Student: The target is a Type VII secretion system protein EssD-like domain-containing protein from Lactobacillales.

Target sequence: MIIIKGELKMFDFKQEITRSIGNANLNYQIDNVKLTDYQKYINVIQTGNIGNLKVKNQESSKIIKLQDISIGGTKSNVKKKIRNEIICIKETDDSCHLIARCLGGTNQQVNLFAGTRTLNRAIMNHVEKVVKNFIKASSTSVFYRVELVHEVQSQRVKKIEIIIVPLNSNVIPVKVEIFNV

Starting minibinder: DPLERLLKKADKEQLESFKLAATQFKNFVKMQLKKGVKLTKEQIKENFDLMAEQYEKIVDKENQ

In silico complex, binder last:
């Protein structure tokens, strides 16, 4: 639930992200997390293991709170040296954040990957904006996890997987898959 | 009644997830009332029923 103009409103991440992107032909997919898996995520969150969740693939995760959004509003340039150390295969690649600055992410190399401008600007930025707007409208924290899936025997990212789990909220968690094309 | 339909369809684990969501809905409403947001009983009931309908649709899809 969120509050808009003093009224209770249902909030659905799949609907809001799809509306924000606006282009159904882009290479992404959004699925509701299964209700049985939702309980597993909530149990991990309640035990305090969230910041230390690690998988075999490259990932970053954070409990994003309202105060992180305010801090993340300060623009910090990625240093040219750090940008050059990210292997951008094409001139059209962006230095993409796993966890965006507006969500409290850092400009450190561990939080950066080479993504296409389409992935970053047309898809991922909309996901990040919707999450930011939800936190503001609900005063609810969000567990936010980004996992990089690489091409076989390559450092090139094939796709990213984003898990969005609202904490202390009845809003359905979602998984977002974005292909790096 | 969307709650009654959901209770008939959902398995044990799906119901645990809905019970958590219902608790979170209640806590969200309490937080808004504490902040001075004026919510009527009708608004609260309408949105609870919408949540139950959302869960029923998800349960229907998962049980396919």
């Amino acid at each position: 639930m969120i509050i808009i103009k003093g009224e209770l409103k249902m909030f659905d991440f799949k609907q809001e992200i799809t509306r924000s992107i606006g282009n159904a032909n882009l290479n992404y997919q959004i699925d509701n997390v299964k209700l049985t898996d939702y309980q597993k995520y909530i149990n991990v969150i309640q035990t305090g293991n969230i910041g230390n969740l690690k998988v075999k693939n490259q990932e970053s995760s954070k409990i994003i709170k309202l105060q992180d959004i305010s801090i993340g509003g300060t623009k910090s340039n990625v240093k040219k040296k750090i940008r050059n150390e990210i292997i951008c295969i094409k001139e059209t690649d962006d230095s993409c954040h796993l966890i965006a600055r507006c969500l409290g992410g850092t400009n450190q190399q561990v939080n950066l990957f080479a993504g296409t401008r389409t992935l970053n600007r047309a898809i991922m930025n909309h996901v990040e904006k919707v999450v930011k707007n939800f936190i503001k409208a609900s005063s609810t924290s969000v567990f936010y996890r980004v996992e990089l899936v690489h091409e076989v025997q390559s450092q090139r990212v094939k796709k990213i997987e984003i898990i969005i789990v609202p904490l202390n909220s009845n809003v359905i968690p979602v998984k977002v898959e974005i292909f790096n094309v | 009644d969307p709650l009654e339909r959901l209770l008939k369809k959902a398995d044990k684990e799906q119901l645990e997830s809905f019970k958590l969501a219902a608790t979170q809905f209640k806590n969200f409403v309490k937080m808004q009332l504490k902040k001075g947001v004026k919510l009527t009983k009708e608004q609260i009931k309408e949105n609870f029923d919408l949540m139950a309908e959302q869960y029923e649709k998800i349960v229907d899809k998962e049980n396919q």

All structures and binding effects discussed here are computed predictions, not measurements.

The first step changes the binder's asparagine 47 to serine and glutamine 54 to glutamate. What happens?

Tutor: The pair is far inferior by the score, so the start remains the incumbent, our best design so far. In its third helix, Asn47 rests on target Met1 and Leu8, and Gln54 hydrogen-bonds to target Asp12. The variant has no reliable placement, but serine may be too short, and glutamate may repel Asp12.

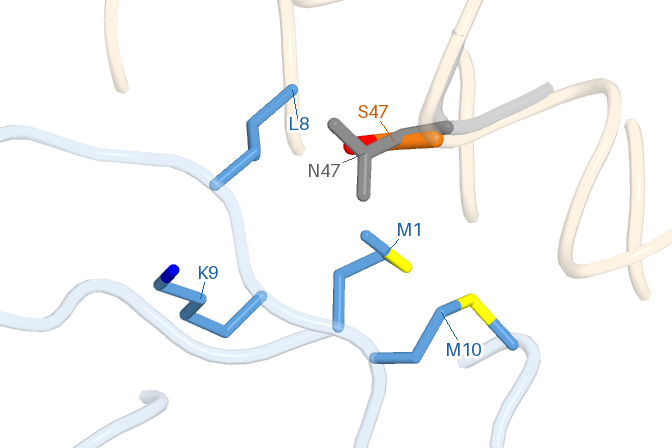
Asparagine 47 to serine, overlaid on the earlier pose near target Met1 and Leu8, with the old side chain gray, the new orange and target residues blue. Each close-up shows one of several predicted models, with close polar atoms joined by dashes; the discussion ignores those that don't recur across predictions.

Student: What about leucine 20 to histidine, phenylalanine 25 to leucine and tyrosine 55 to asparagine?

Tutor: By the score, that is much inferior. Leu20 and Phe25, in the binder's second helix, lie against target Tyr38 and Met1 respectively, while Tyr55 meets target Leu35 and Ile172. No dependable complex emerges, and the blame cannot be divided.

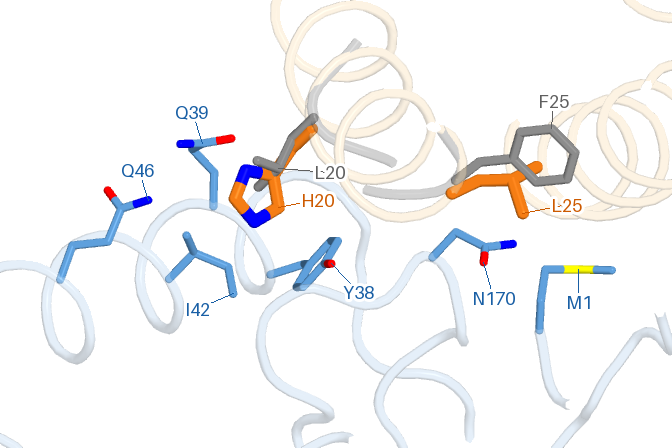
Phenylalanine 25 to leucine and leucine 20 to histidine, overlaid on the earlier pose near target Met1, Tyr38 and Ile42.

Student: And glutamine 32 to tyrosine alone?

Tutor: It is inferior by a wide margin. Gln32, in the second helix, leans on target Ile3. With tyrosine the binding mode becomes uncertain, perhaps because a rigid ring fits poorly there.

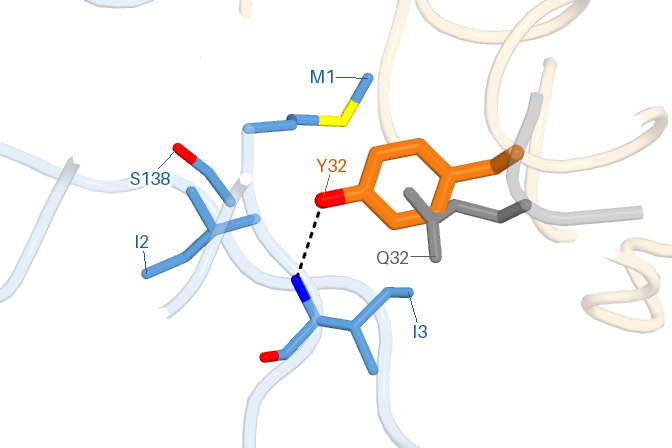
Glutamine 32 to tyrosine, near target Ile3 and Ser138.

Student: Suppose we take glutamine 32 to glutamate and valine 37 to tyrosine?

Tutor: That is also far inferior, with no trustworthy pose. Glutamate could put a charge against the target's nonpolar Ile3, and tyrosine could crowd target Gly6, which Val37 touches from a binder loop.

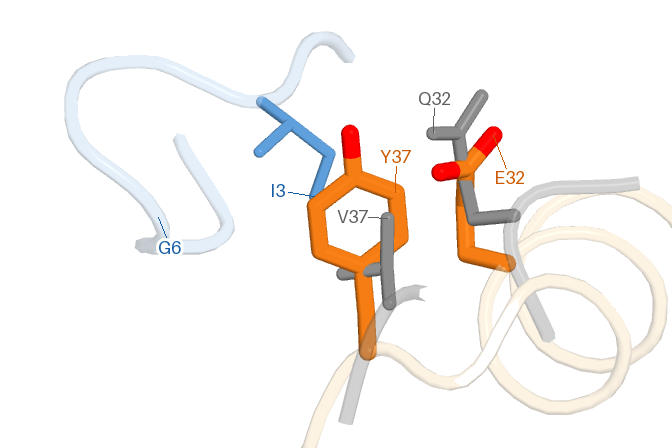
Valine 37 to tyrosine and glutamine 32 to glutamate, near target Gly6 and Ile3.

Student: How do lysine 35 to glutamate and isoleucine 58 to threonine fare?

Tutor: The score makes them greatly inferior. Binder Lys35 hydrogen-bonds to target Ser139, and Ile58 sits against target Leu35 and Ile172. The new contacts are unclear, but glutamate reverses a charge and threonine offers that oily pair less hydrocarbon.

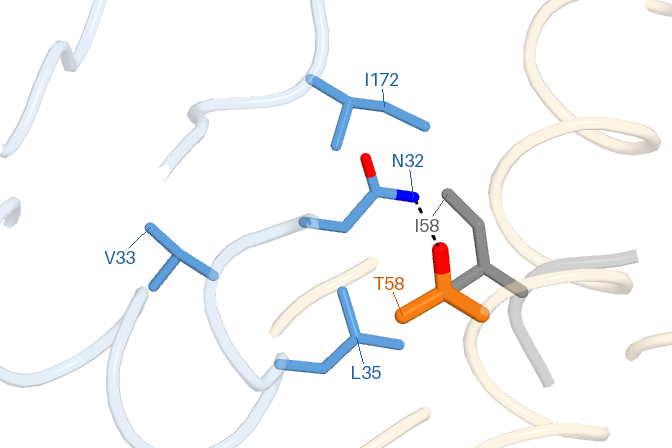
Isoleucine 58 to threonine, near target Leu35 and Ile172.

Student: Next come valine 37 to isoleucine, isoleucine 58 to valine and glutamate 62 to lysine.

Tutor: The trio is far inferior and cannot be placed with confidence. Binder Glu62 touches target Lys34 and hydrogen-bonds to the backbone of target Leu35. Lysine might repel Lys34, though the size changes at 37 and 58 could matter too.

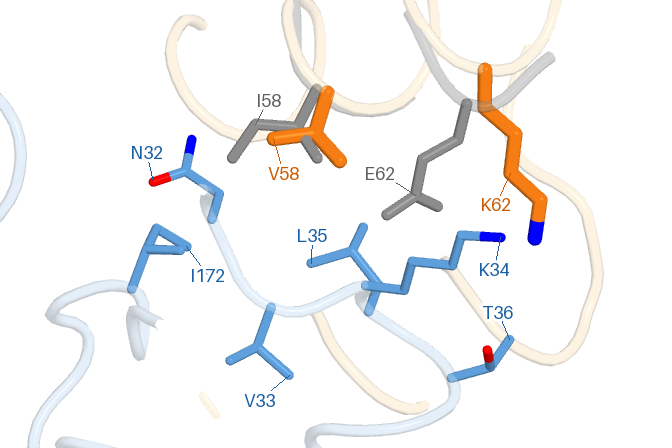
Glutamate 62 to lysine and isoleucine 58 to valine, overlaid on the earlier pose near target Lys34, Leu35 and Ile172.

Student: What does glutamine 32 to methionine do?

Tutor: It is about level by the score, so the incumbent stays. Methionine touches target Ile3 as glutamine does. Both are flexible and uncharged, which may explain why they are tolerated where tyrosine is not.

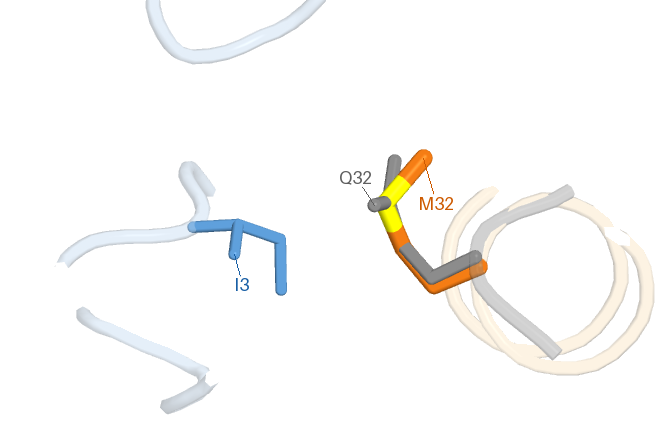
Glutamine 32 to methionine, beside target Ile3.

Student: And tyrosine 55 to glycine?

Tutor: That mutation is heavily inferior, leaving no credible pose. Glycine has no side chain to offer target Leu35 or Ile172, and its flexibility may also loosen the binder's third helix.

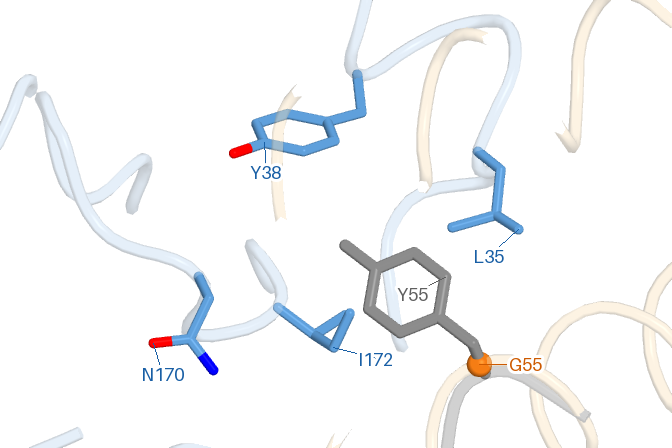
Tyrosine 55 to glycine, overlaid on the earlier pose near target Leu35 and Ile172.

Student: What of glutamine 43 to lysine, isoleucine 58 to glutamine and valine 59 to alanine?

Tutor: Together they are inferior by the score. Binder position 43 still only grazes the target, and 59 loses its faint touch. Gln58 leaves target Leu35 and Ile172 to hydrogen-bond with target Asn32. Binder Glu13 gains a salt bridge to target Lys34, but binder Gln14 and Ser17 lose contacts with Leu35. The new polar links apparently do not repay the losses around that leucine.

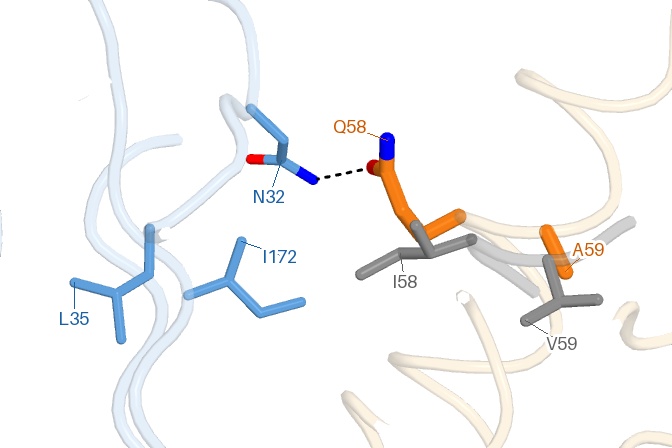
Isoleucine 58 to glutamine and valine 59 to alanine, near target Asn32, Leu35 and Ile172.

Student: How about phenylalanine 28 to methionine?

Tutor: It proves far inferior. From the second helix, Phe28 nestles among target Met1, Ile2, Ile3, Leu8 and Ser138. Methionine yields no convincing complex, suggesting that this largely nonpolar patch needs the broad, flat ring.

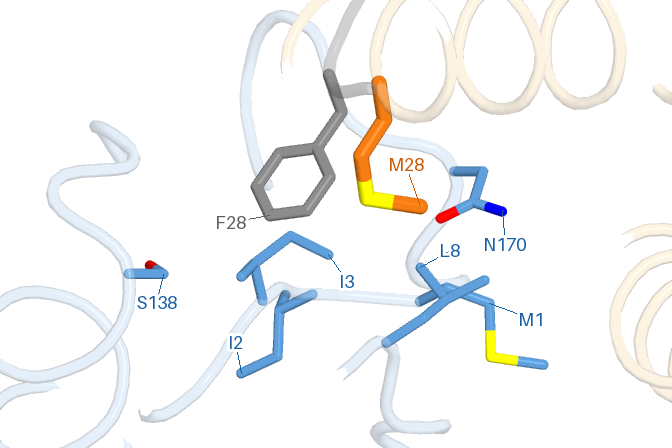
Phenylalanine 28 to methionine, among target Met1, Ile2, Ile3, Leu8 and Ser138.

Student: Now alanine 21 to leucine with lysine 35 to asparagine?

Tutor: This pair is inferior by the score. Binder Ala21 just brushes target Asn170, so leucine adds bulk at the interface, while asparagine may not reach target Ser139 as lysine does. The pose is too uncertain to test either idea.

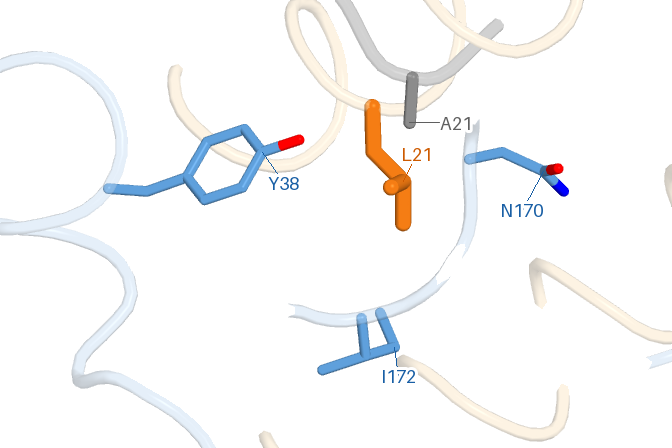
Alanine 21 to leucine, near target Tyr38, Asn170 and Ile172.

Student: What happens with tyrosine 55 to threonine?

Tutor: It is inferior, though less severely than glycine. Threonine keeps the contact with target Leu35 but loses target Ile172, which plausibly accounts for the cost.

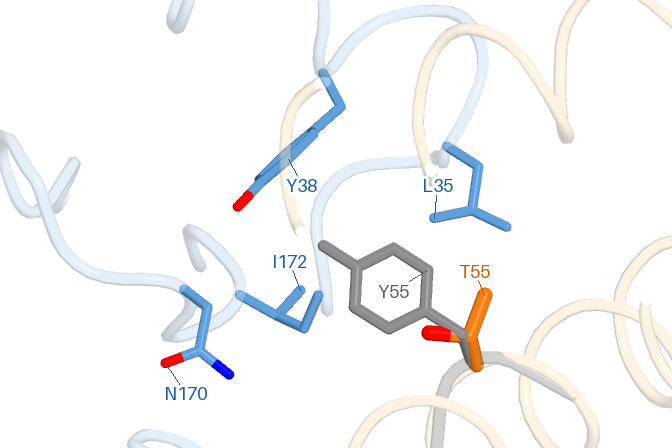
Tyrosine 55 to threonine, near target Leu35 and Ile172.

Student: And alanine 21 to leucine with glutamine 54 to methionine?

Tutor: The score finds this inferior too. Leu21 contacts target Tyr38 and Asn170, and Met54 contacts target Met10 and Ile172. However, the hydrogen bond to target Asp12 disappears, as do contacts made by binder Gln14, Val37 and Met51. The added nonpolar bulk may disturb the fit.

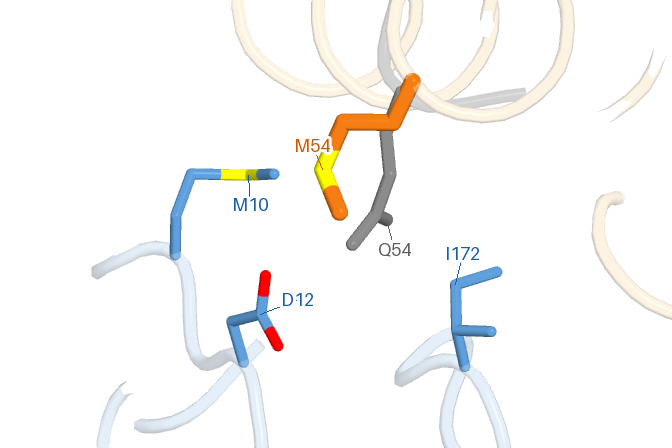
Glutamine 54 to methionine, near target Met10, Asp12 and Ile172.

Student: What about glutamine 24 to phenylalanine?

Tutor: It is far superior by the score and becomes the incumbent. Gln24, in the second helix, hydrogen-bonds to target Tyr38 and lies along the target loop of Asn168, Ser169 and Asn170. Phenylalanine keeps the loop contacts but gives up that bond, and binder Lys35 loses its bond to target Ser139. A flat ring may cover the loop better, although the contacts alone do not explain so large a gain.

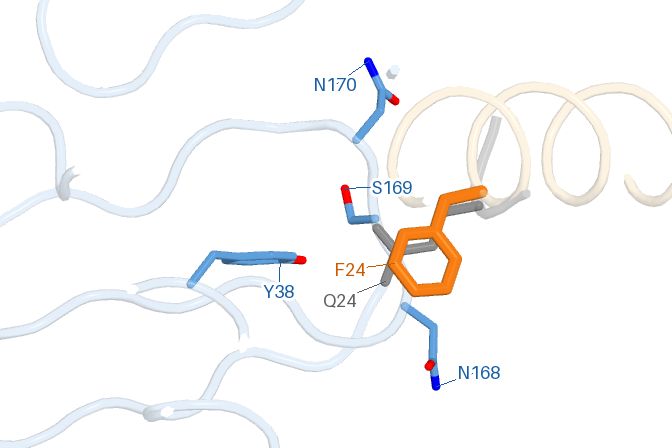
Glutamine 24 to phenylalanine, beside target Tyr38, Asn168, Ser169 and Asn170.

Student: On that design, how do leucine 50 to isoleucine, glutamine 54 to arginine and glutamate 62 to tyrosine do?

Tutor: They are much inferior, with no settled binding mode. Arginine might seem a natural partner for target Asp12, but it replaces an existing hydrogen bond. Meanwhile isoleucine reshapes the contact with target Met10, and tyrosine removes the acid beside target Lys34. Any of them could be responsible.

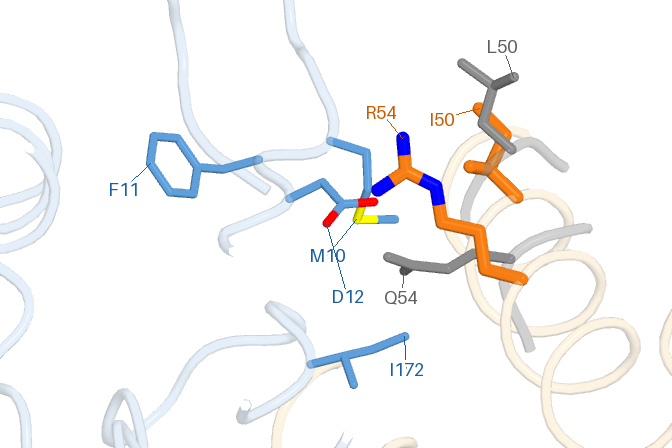
Glutamine 54 to arginine and leucine 50 to isoleucine, near target Met10 and Asp12.

Student: And leucine 15 to lysine with serine 17 to tyrosine?

Tutor: Superior by the score, so both carry forward. Binder position 15 makes no lasting target contact either way. Tyr17 gives up serine's hydrogen bond to the backbone of target Leu35, but lies against both that leucine and target Tyr38. Binder Leu20 also reaches target Gln46, and Tyr55 bonds to the backbone of target Asn170. The ring's wider coverage is the likelier cause, though it is not tested alone.

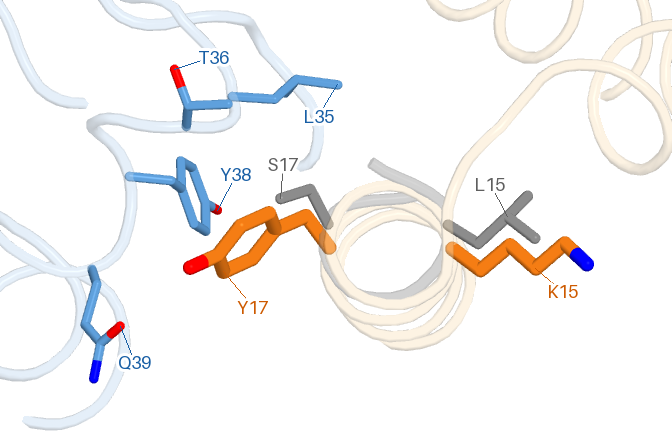
Serine 17 to tyrosine and leucine 15 to lysine, with target Leu35 and Tyr38.

Student: What follows from leucine 50 to methionine, methionine 51 to glutamine and glutamine 54 to glutamate?

Tutor: A design far inferior to the incumbent. All three new residues touch target Met10, and Gln51 hydrogen-bonds to target Asn170. But Glu54 loses the bond to target Asp12, and binder Gln14 and Tyr55 let go of target Leu35. As in the first step, two neighboring acids may repel.

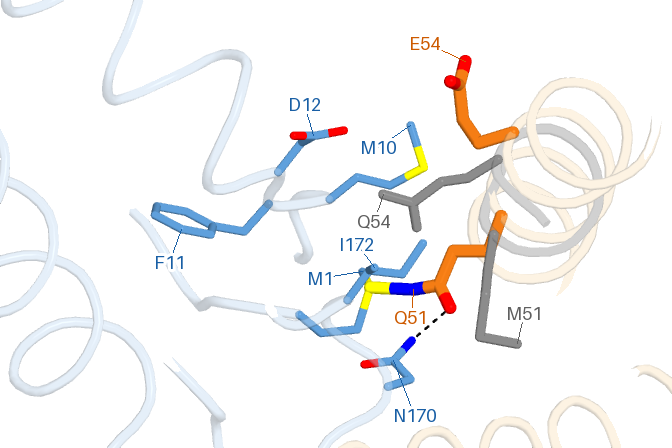
Methionine 51 to glutamine and glutamine 54 to glutamate, near target Met10, Asp12 and Asn170.

Student: What about alanine 10 to methionine, leucine 39 to isoleucine and tyrosine 55 to asparagine?

Tutor: The score rates this superior, and it takes over as incumbent. In the binder's loops, the new Met10 skims target Leu35, and Ile39 settles onto target Leu8, which leucine hardly reaches. Asn55 keeps Leu35 but loses target Ile172 and the bond to target Asn170. Binder Tyr17 now reaches Ile172 and Val29 meets Leu8, though some other contacts lapse. Tyr17 may fill in for the lost ring, which would explain why shrinking residue 55 is affordable here, but no single mutation can take the credit.

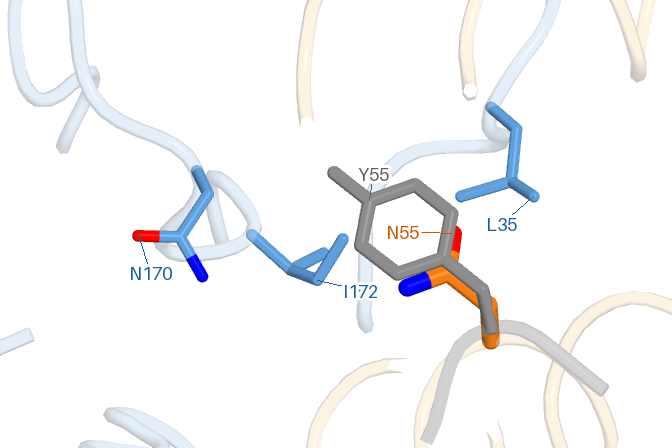
Tyrosine 55 to asparagine, near target Leu35, Asn170 and Ile172.

Student: Which design is best overall?

Tutor: This incumbent, which is far superior to the start by the score and has a confidently predicted interface. It carries Met10, Lys15, Tyr17, Phe24, Ile39 and Asn55.

Final sequence: DPLERLLKKMDKEQKEYFKLAATFFKNFVKMQLKKGVKITKEQIKENFDLMAEQNEKIVDKENQ

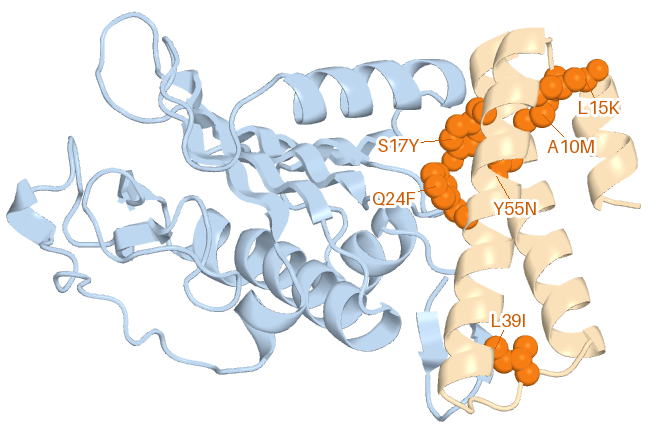
The final complex, with the target pale blue, the binder pale orange and side chains that differ from the start as orange spheres.

Student: So what does this target want from a binder?

Tutor: The predictions favor aromatic rings along the second helix: Phe24 over the target's Asn168 to Asn170 loop, Phe28 in the patch around target Met1 and Leu8 and, less certainly, Tyr17 across target Leu35, Tyr38 and Ile172. Binder position 32 suits a flexible, uncharged side chain against target Ile3.

In the third helix, on evidence from combined mutations, they favor nonpolar Ile58 against target Leu35 and Ile172, Leu50 and Met51 against target Met10, neutral Gln54 bonding to target Asp12, and acidic Glu62 beside target Lys34. Asn47 also stays, bonding to the backbone of target Leu8 and Met10.

They disfavor methionine at binder position 28, tyrosine at 32 and glycine at 55, and probably an acid at 54 or leucine at 21. A smaller residue at 55 appears acceptable only alongside other changes, perhaps ones that keep target Ile172 covered.